User: The target is a bacterial BrnT family toxin: MRISYDPNKSQRNLQERQLAFDEVKDFDWQTAIIWQDTRFDYPEPRFLSLGLLNERLHSLCFTPIEGGIRVISFRKANKREMKQYEQERNVSL

The starting binder is a nanobody: QLQLVESGGGLVQAGGSMRLSCAASRNTANMLVGWHRQAPGKQRELVAKILRFLPIYADSVKGRFTISRDNTKNTVYLQMNSLKVEDTAVYYCAARNLQTRPRYWGQGTQVTVSS

The predicted pose of the binder on its target:
Amino acid sequence: MRISYDPNKSQRNLQERQLAFDEVKDFDWQTAIIWQDTRFDYPEPRFLSLGLLNERLHSLCFTPIEGGIRVISFRKANKREMKQYEQERNVSL
Amino acid sequence: QLQLVESGGGLVQAGGSMRLSCAASRNTANMLVGWHRQAPGKQRELVAKILRFLPIYADSVKGRFTISRDNTKNTVYLQMNSLKVEDTAVYYCAARNLQTRPRYWGQGTQVTVSS
Repeated sequence: MRISYDPNKSQRNLQERQLAFDEVKDFDWQTAIIWQDTRFDYPEPRFLSLGLLNERLHSLCFTPIEGGIRVISFRKANKREMKQYEQERNVSL
Repeated sequence: QLQLVESGGGLVQAGGSMRLSCAASRNTANMLVGWHRQAPGKQRELVAKILRFLPIYADSVKGRFTISRDNTKNTVYLQMNSLKVEDTAVYYCAARNLQTRPRYWGQGTQVTVSS
């Protein structure tokens, strides 16, 4: 899977959250929940996902590109998102 | 209401190939569409899913299976190559609207891989 991103955003995320965007390569897509972000009329489809990285739930915002994704944001999930994941993972089957 | 109809299953020798089709009763271009399988005595498991142009595969099928879609036919395909006896299962098509959240399942198609 191709992982594309703004290098300046990834560097800032690494400095502030100790989380480089390249780590998305290890994101567990198989058990992730995914939904479309419809809060705004984005010029490209924007998706939100909750999934595991190194056994810790993370929040990923991305848009599909040819052969992969463009990462928009990537961080550890908060308590509200952990609750959402537990409620939705059984329905997402 | 969305209906999904699988076809293309059957009997194939190990090392062989088979293509499954999932025909939808309406446009699924903006949906997450994919394949799950259930072998006798096992739980249903993800095989592959596709979000627009982004394929996602289970580790057990990576490099052997390819998911694709033809939006002009409302159809998603699973090309299965280098088939193993362990791939024997009922294969189910599923689709989920990622805005409104409902999920739809097909009735399943049997794939049997003989040694």

Where do they meet?

Reply: The binder's CDR2 lies against a largely hydrophobic surface that includes target W29, F47, F62 and I69. CDR3 follows the target strand carrying W35 and Q36, and reaches helix residue E88 and the tail ending in L93. Numbering is sequential along each chain, with no antibody scheme. All structures and binding effects here are computed predictions, not measurements.

User: What do R96L and L98I do together in CDR3?

Reply: This mutant is predicted to bind better and becomes the working design. Binder R96 only grazes target V91 and S92, whereas leucine rests against target L93, a plausible hydrophobic match. Binder I98 keeps the contacts with target W35 and F47 and the backbone hydrogen bond with Q36, and adds packing against Q36. Elsewhere, binder K49 meets target L93, and binder R103 bonds to the backbone of target N90. This comparison cannot credit either mutation alone.

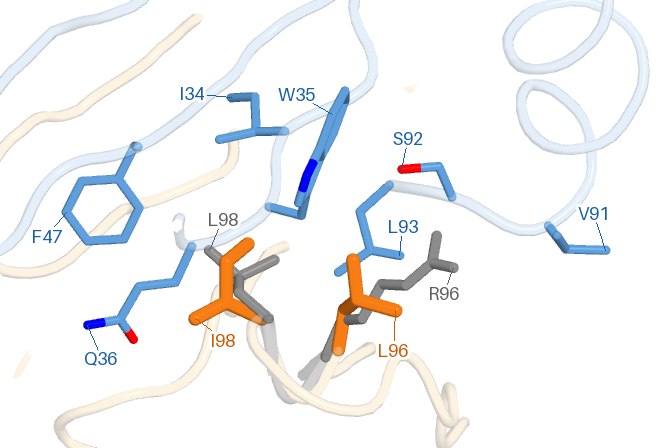
R96L and L98I near target W35, F47 and L93, with old side chains gray, new ones orange and target residues blue. In every panel, a dashed line is a polar contact in that particular model; some don't hold up in repeat predictions, and the text doesn't count them.

User: What about I56D in CDR2?

Reply: It is predicted to bind far worse. Binder I56 leans on target W29, and with aspartate the nanobody has no reliable placement. A charged group is probably costly to bury against that aromatic ring.

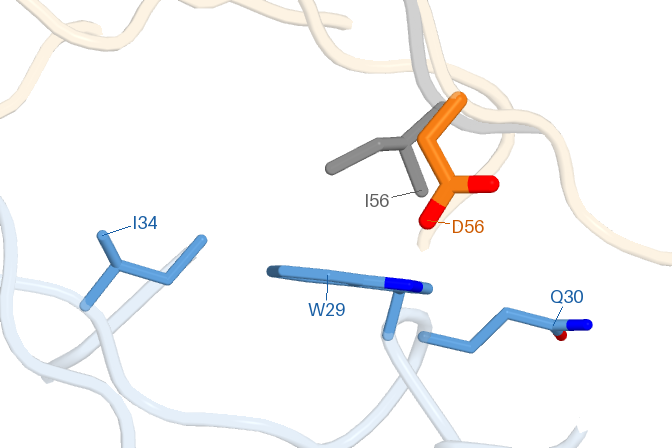
I56D laid onto the earlier design's pose, beside target W29, Q30 and I34.

User: And I56V with R103E?

Reply: The pair is predicted to bind far worse. In the working design, binder I56 touches target W29, while R103 in CDR3 hydrogen bonds to the backbone of target N90, V91 and S92. Shortening one side chain and reversing the other's charge leaves the complex too uncertain to assign new contacts.

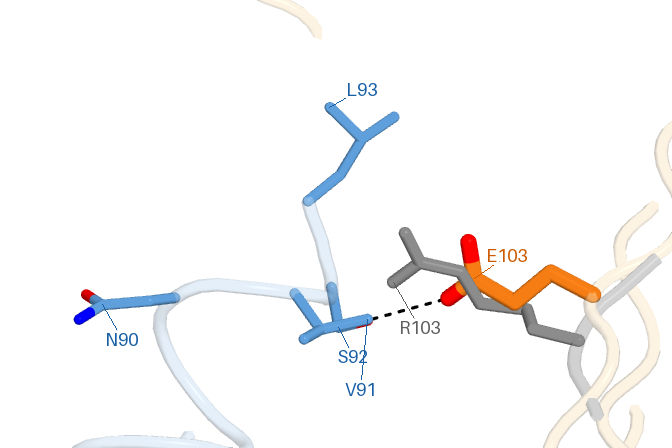
R103E, from the double mutant, beside target N90, V91, S92 and L93.

User: What does R103E do alone?

Reply: It is predicted to bind worse. Arginine can donate hydrogen bonds to backbone carbonyls, which glutamate cannot, and E103 merely brushes the target's tail. Binder I98 also loses its backbone bond with target Q36, and binder L54 replaces L51 against target F62. The drop is smaller than with the pair, suggesting that I56V adds its own cost.

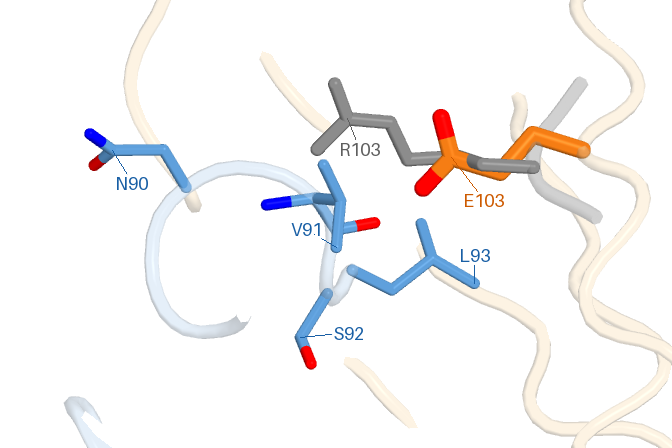
R103E beside target N90, V91, S92 and L93.

User: How does F53S in CDR2 fare?

Reply: F53S is predicted to bind better and joins the working design. Phenylalanine lies against target loop residues P64 and I65, while serine hydrogen bonds to the I65 backbone. Binder R52 now reaches target P64, and binder L54 reaches target W29 and F62. A small polar side chain may let the loop settle closer.

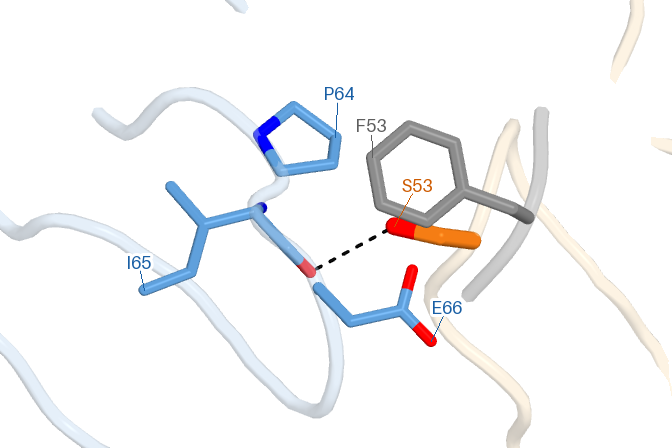
F53S beside target P64, I65 and E66.

User: What if S53K is combined with I56V?

Reply: That mutant is predicted to bind far worse. Lysine gives up serine's hydrogen bond and only skims target I65 and E66. Valine still touches target W29 and adds Q30, but binder L54 loses its contact with W29. The long lysine may unseat the loop, though this pair alone cannot divide the blame.

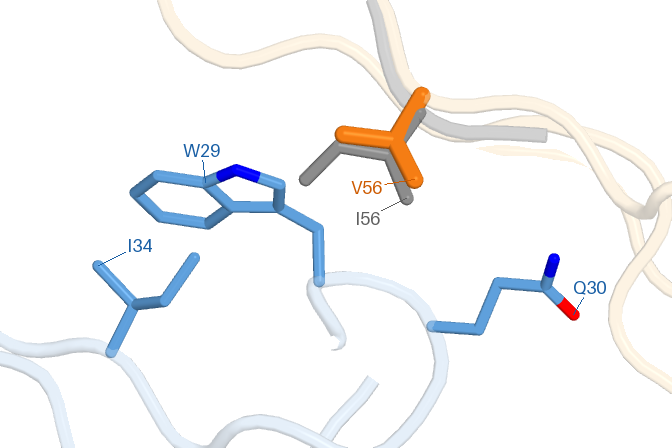
I56V, from the double mutant, beside target W29, Q30 and I34.

User: And I56V by itself?

Reply: It is predicted to bind worse, though less severely, which suggests that S53K contributes to the previous loss. The contacts do not explain this drop: valine keeps target W29 and adds Q30, and binder R101 gains target W35. Isoleucine's extra carbon may simply fill the space better.

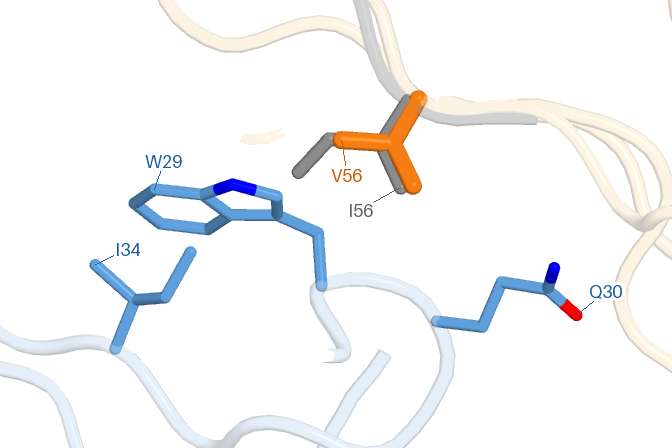
I56V beside target W29, Q30 and I34.

User: What happens with L32G in CDR1?

Reply: The nanobody is predicted to bind far worse. Binder L32 sits against target L93, and the glycine mutant has no dependable docking position. Removing the side chain probably takes away hydrophobic cover for the target's last residue, and may also loosen CDR1.

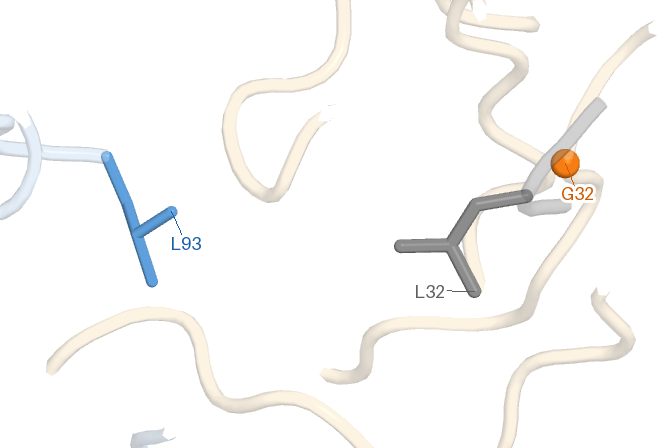
L32G beside target L93.

User: And L32D?

Reply: It too is predicted to bind far worse, again without a trustworthy pose. Aspartate is branched like leucine but offers a charge where target L93 had a nonpolar partner. Both mutations point to a need for hydrophobic bulk here.

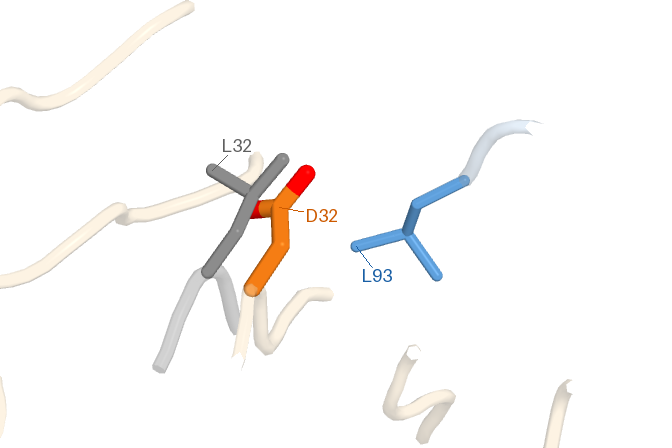
L32D beside target L93.

User: What about Q99S and R101V in CDR3?

Reply: Together they give a mutant predicted to bind far worse. Binder Q99 hydrogen bonds to target Q36 and touches T38, while binder R101 forms a salt bridge with target E88. Neither shorter replacement holds a lasting contact, and the backbone bond from binder Y57 to target Q30 also goes. Lost reach and lost charge could both matter.

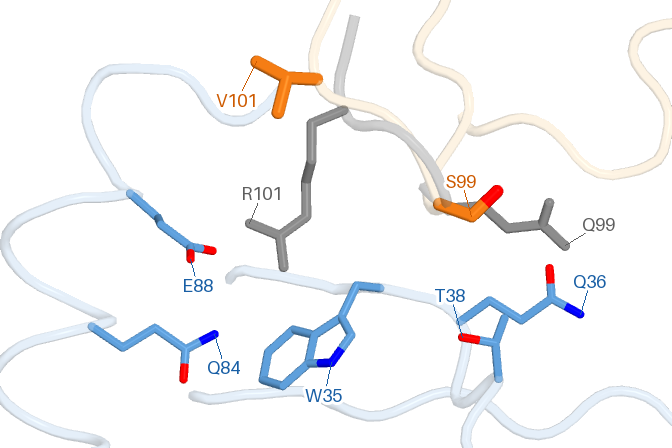
Q99S and R101V near target Q36, T38 and E88.

User: How do S53G and Y57N do in CDR2?

Reply: This mutant is predicted to bind worse. Glycine lacks the hydroxyl and loses the bond to target I65, while binder N57 loses the backbone bond to target Q30 and hardly reaches it. Binder R52 leaves target P64, and binder L54 leaves target W29 and F62. Those are the contacts that accompany F53S, so smallness alone may not suffice at 53, although Y57N could also be responsible.

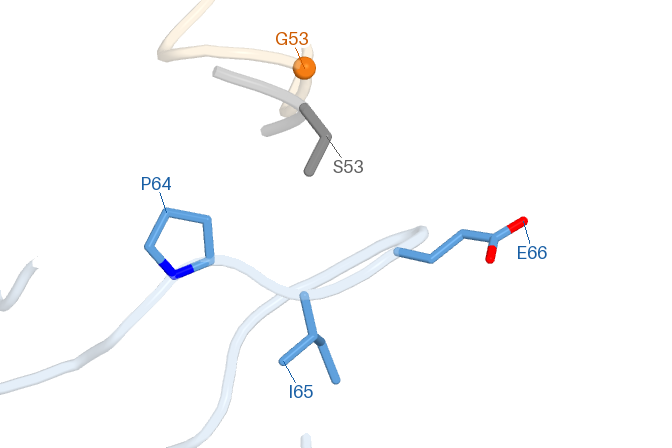
S53G beside target P64, I65 and E66.

User: What does I98L do?

Reply: It is predicted to bind better, so the working design takes back the starting leucine. Both isomers touch target W35 and F47 and keep the backbone bond with Q36, but leucine trades packing against Q36 for I34. Binder R101 gains target W35, while binder L54 loses target F62. Leucine's branching seems to fit this strand better. That hints that R96L drives the first mutant's gain, though it is never tested alone.

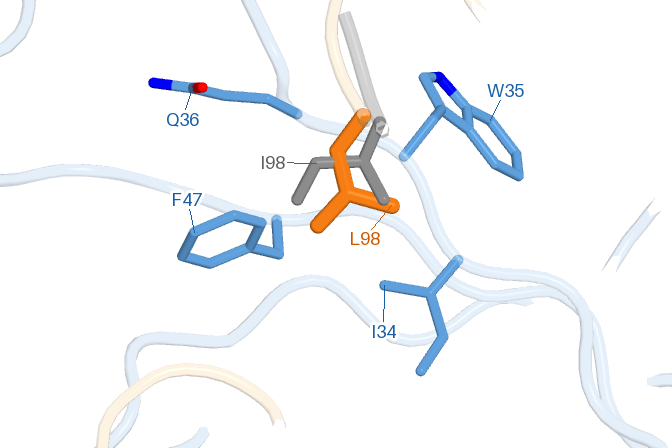
I98L beside target I34, W35, Q36 and F47.

User: What about R103Y?

Reply: With tyrosine, the design is predicted to bind far worse. Local contacts do not readily explain it, since Y103 still lies along the target's tail and bonds to the backbone of V91, S92 and L93, though no longer N90. Farther away, binder K49 loses its bonds to the backbone of target W29 and Q30 and its packing against L93. The ring, or the missing charge, may shift how the binder sits.

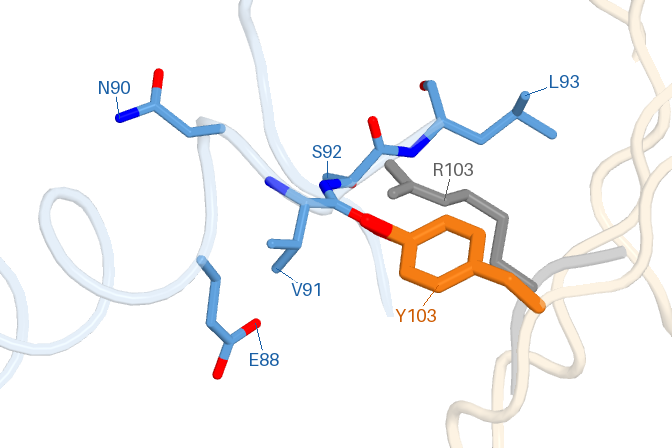
R103Y near target E88, N90, V91, S92 and L93.

User: And R101K?

Reply: It is predicted to bind about the same, and the working design keeps arginine. Lysine preserves the salt bridge with target E88 but drops the contact with target W35, suggesting that positive charge matters more here than that packing.

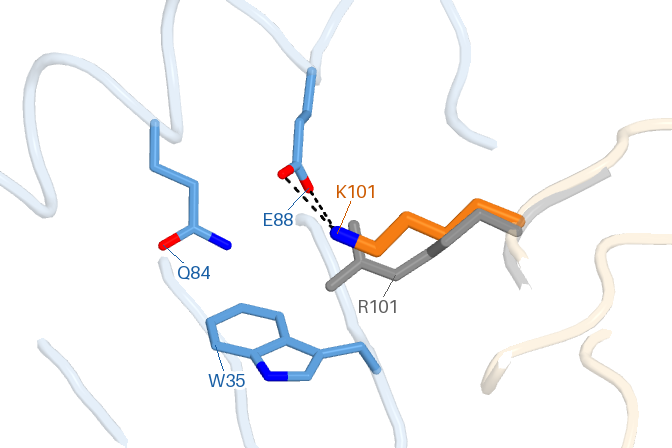
R101K beside target W35, Q84 and E88.

User: What does R103E do in the present working design?

Reply: Here it is predicted to bind far worse. Arginine's bonds to target N90, V91 and S92 give way to packing and a backbone bond at L93 alone. Binder K49 loses its bonds to target W29 and Q30, and binder Y57 its bond to Q30, although binder L54 regains target F62. As with tyrosine, a change at the tail appears to spread across the interface.

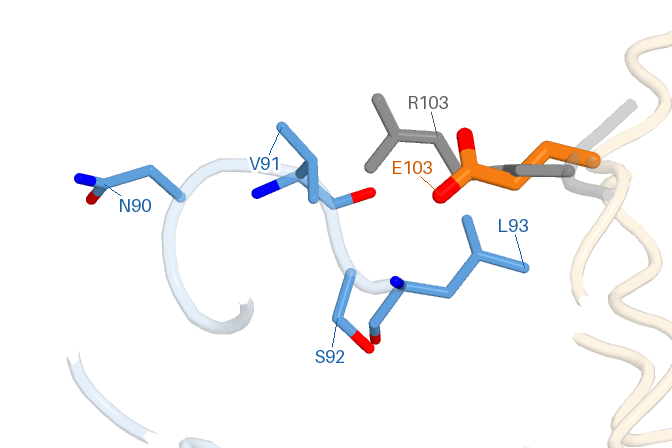
R103E beside target N90, V91, S92 and L93.

User: How about K49L with L98S?

Reply: The combination is predicted to bind far worse, and its position on the target is unresolved. Binder K49, in CDR2, bonds to the backbone of target W29, Q30 and L93, which a leucine side chain cannot do. Serine at 98 offers little nonpolar surface for target I34, W35 and F47. Either loss could account for the result.

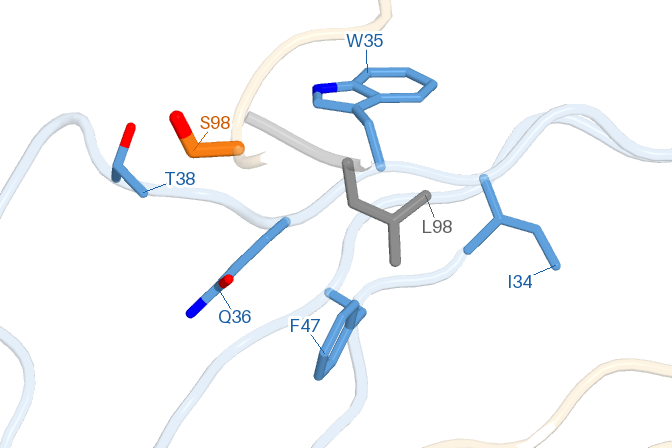
L98S beside target I34, W35, Q36 and F47.

User: And I56T with A94V?

Reply: This mutant is predicted to bind far worse, with no credible arrangement from which to read contacts. Threonine puts a hydroxyl where binder I56 meets target W29. Binder A94, in CDR3, touches target L93, which valine might crowd. The other mutations at 56 make threonine a suspect, but neither change is isolated.

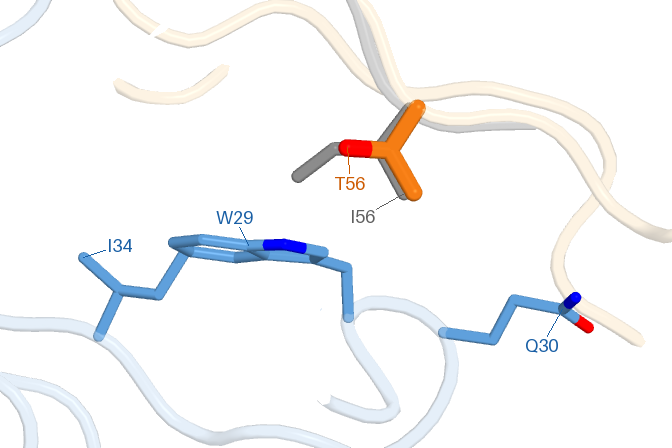
I56T laid onto the earlier design's pose, beside target W29, Q30 and I34.

User: What do L98F and R103G do?

Reply: The pair is predicted to bind far worse. Binder F98 touches target W35, Q36 and F47 but loses I34 and the backbone bond with Q36, perhaps because the ring holds the strands apart. Binder G103 has no consistent hold on the target. The bonds from binder K49 to target W29 and Q30, and from binder Y57 to Q30, also disappear. Each mutation's share is unknown.

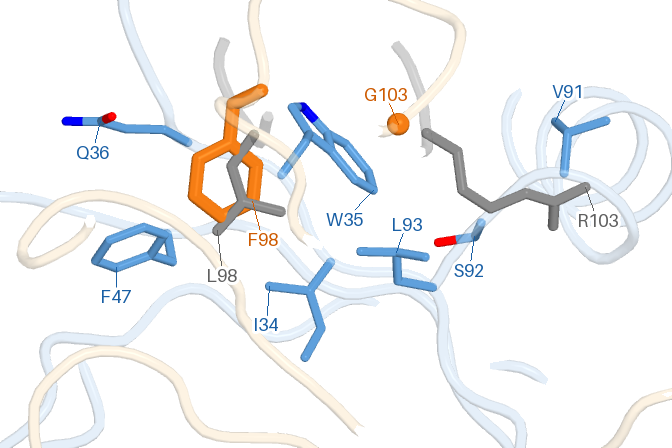
L98F and R103G near target I34, W35, Q36, F47, V91 and L93.

User: Which design ranks best overall?

Reply: The working design with F53S and R96L, and with position 98 back at leucine, is predicted to bind far better than the start, and its interface is modelled with confidence.

Its sequence is: QLQLVESGGGLVQAGGSMRLSCAASRNTANMLVGWHRQAPGKQRELVAKILRSLPIYADSVKGRFTISRDNTKNTVYLQMNSLKVEDTAVYYCAALNLQTRPRYWGQGTQVTVSS

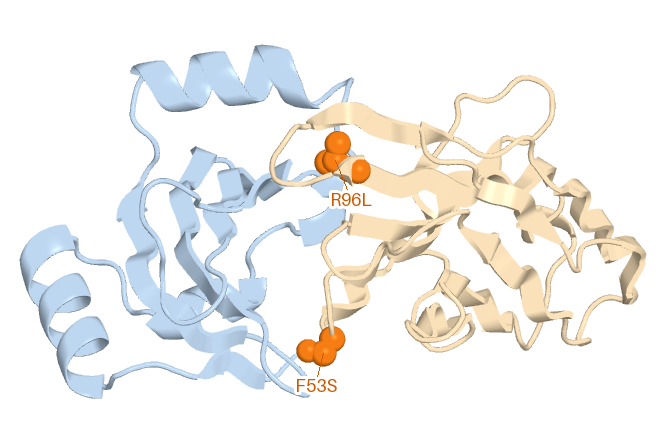
The whole complex, with the target pale blue, the binder pale orange and the side chains from F53S and R96L as orange spheres.

User: What does this target want from a binder?

Reply: The predictions favor enclosing target L93 with binder L32, H36, A94 and L96, while R103 hydrogen bonds along the tail's backbone and K49 links that tail to target W29 and Q30. On the neighboring hydrophobic surface, they favor closely fitted aliphatic side chains: isoleucine at 56 for target W29, and leucine at 98 for target I34, W35 and F47. Around these, they favor serine at 53 for the backbone of target I65, arginine or lysine at 101 for target E88, and probably glutamine at 99 for target Q36.

They argue against glycine or aspartate at 32, aspartate or even valine at 56, glutamate or tyrosine at 103, and probably large side chains at 53. The case for binder K49, A94, L96 and Q99 is less certain because they change only in pairs, and H36 is never varied.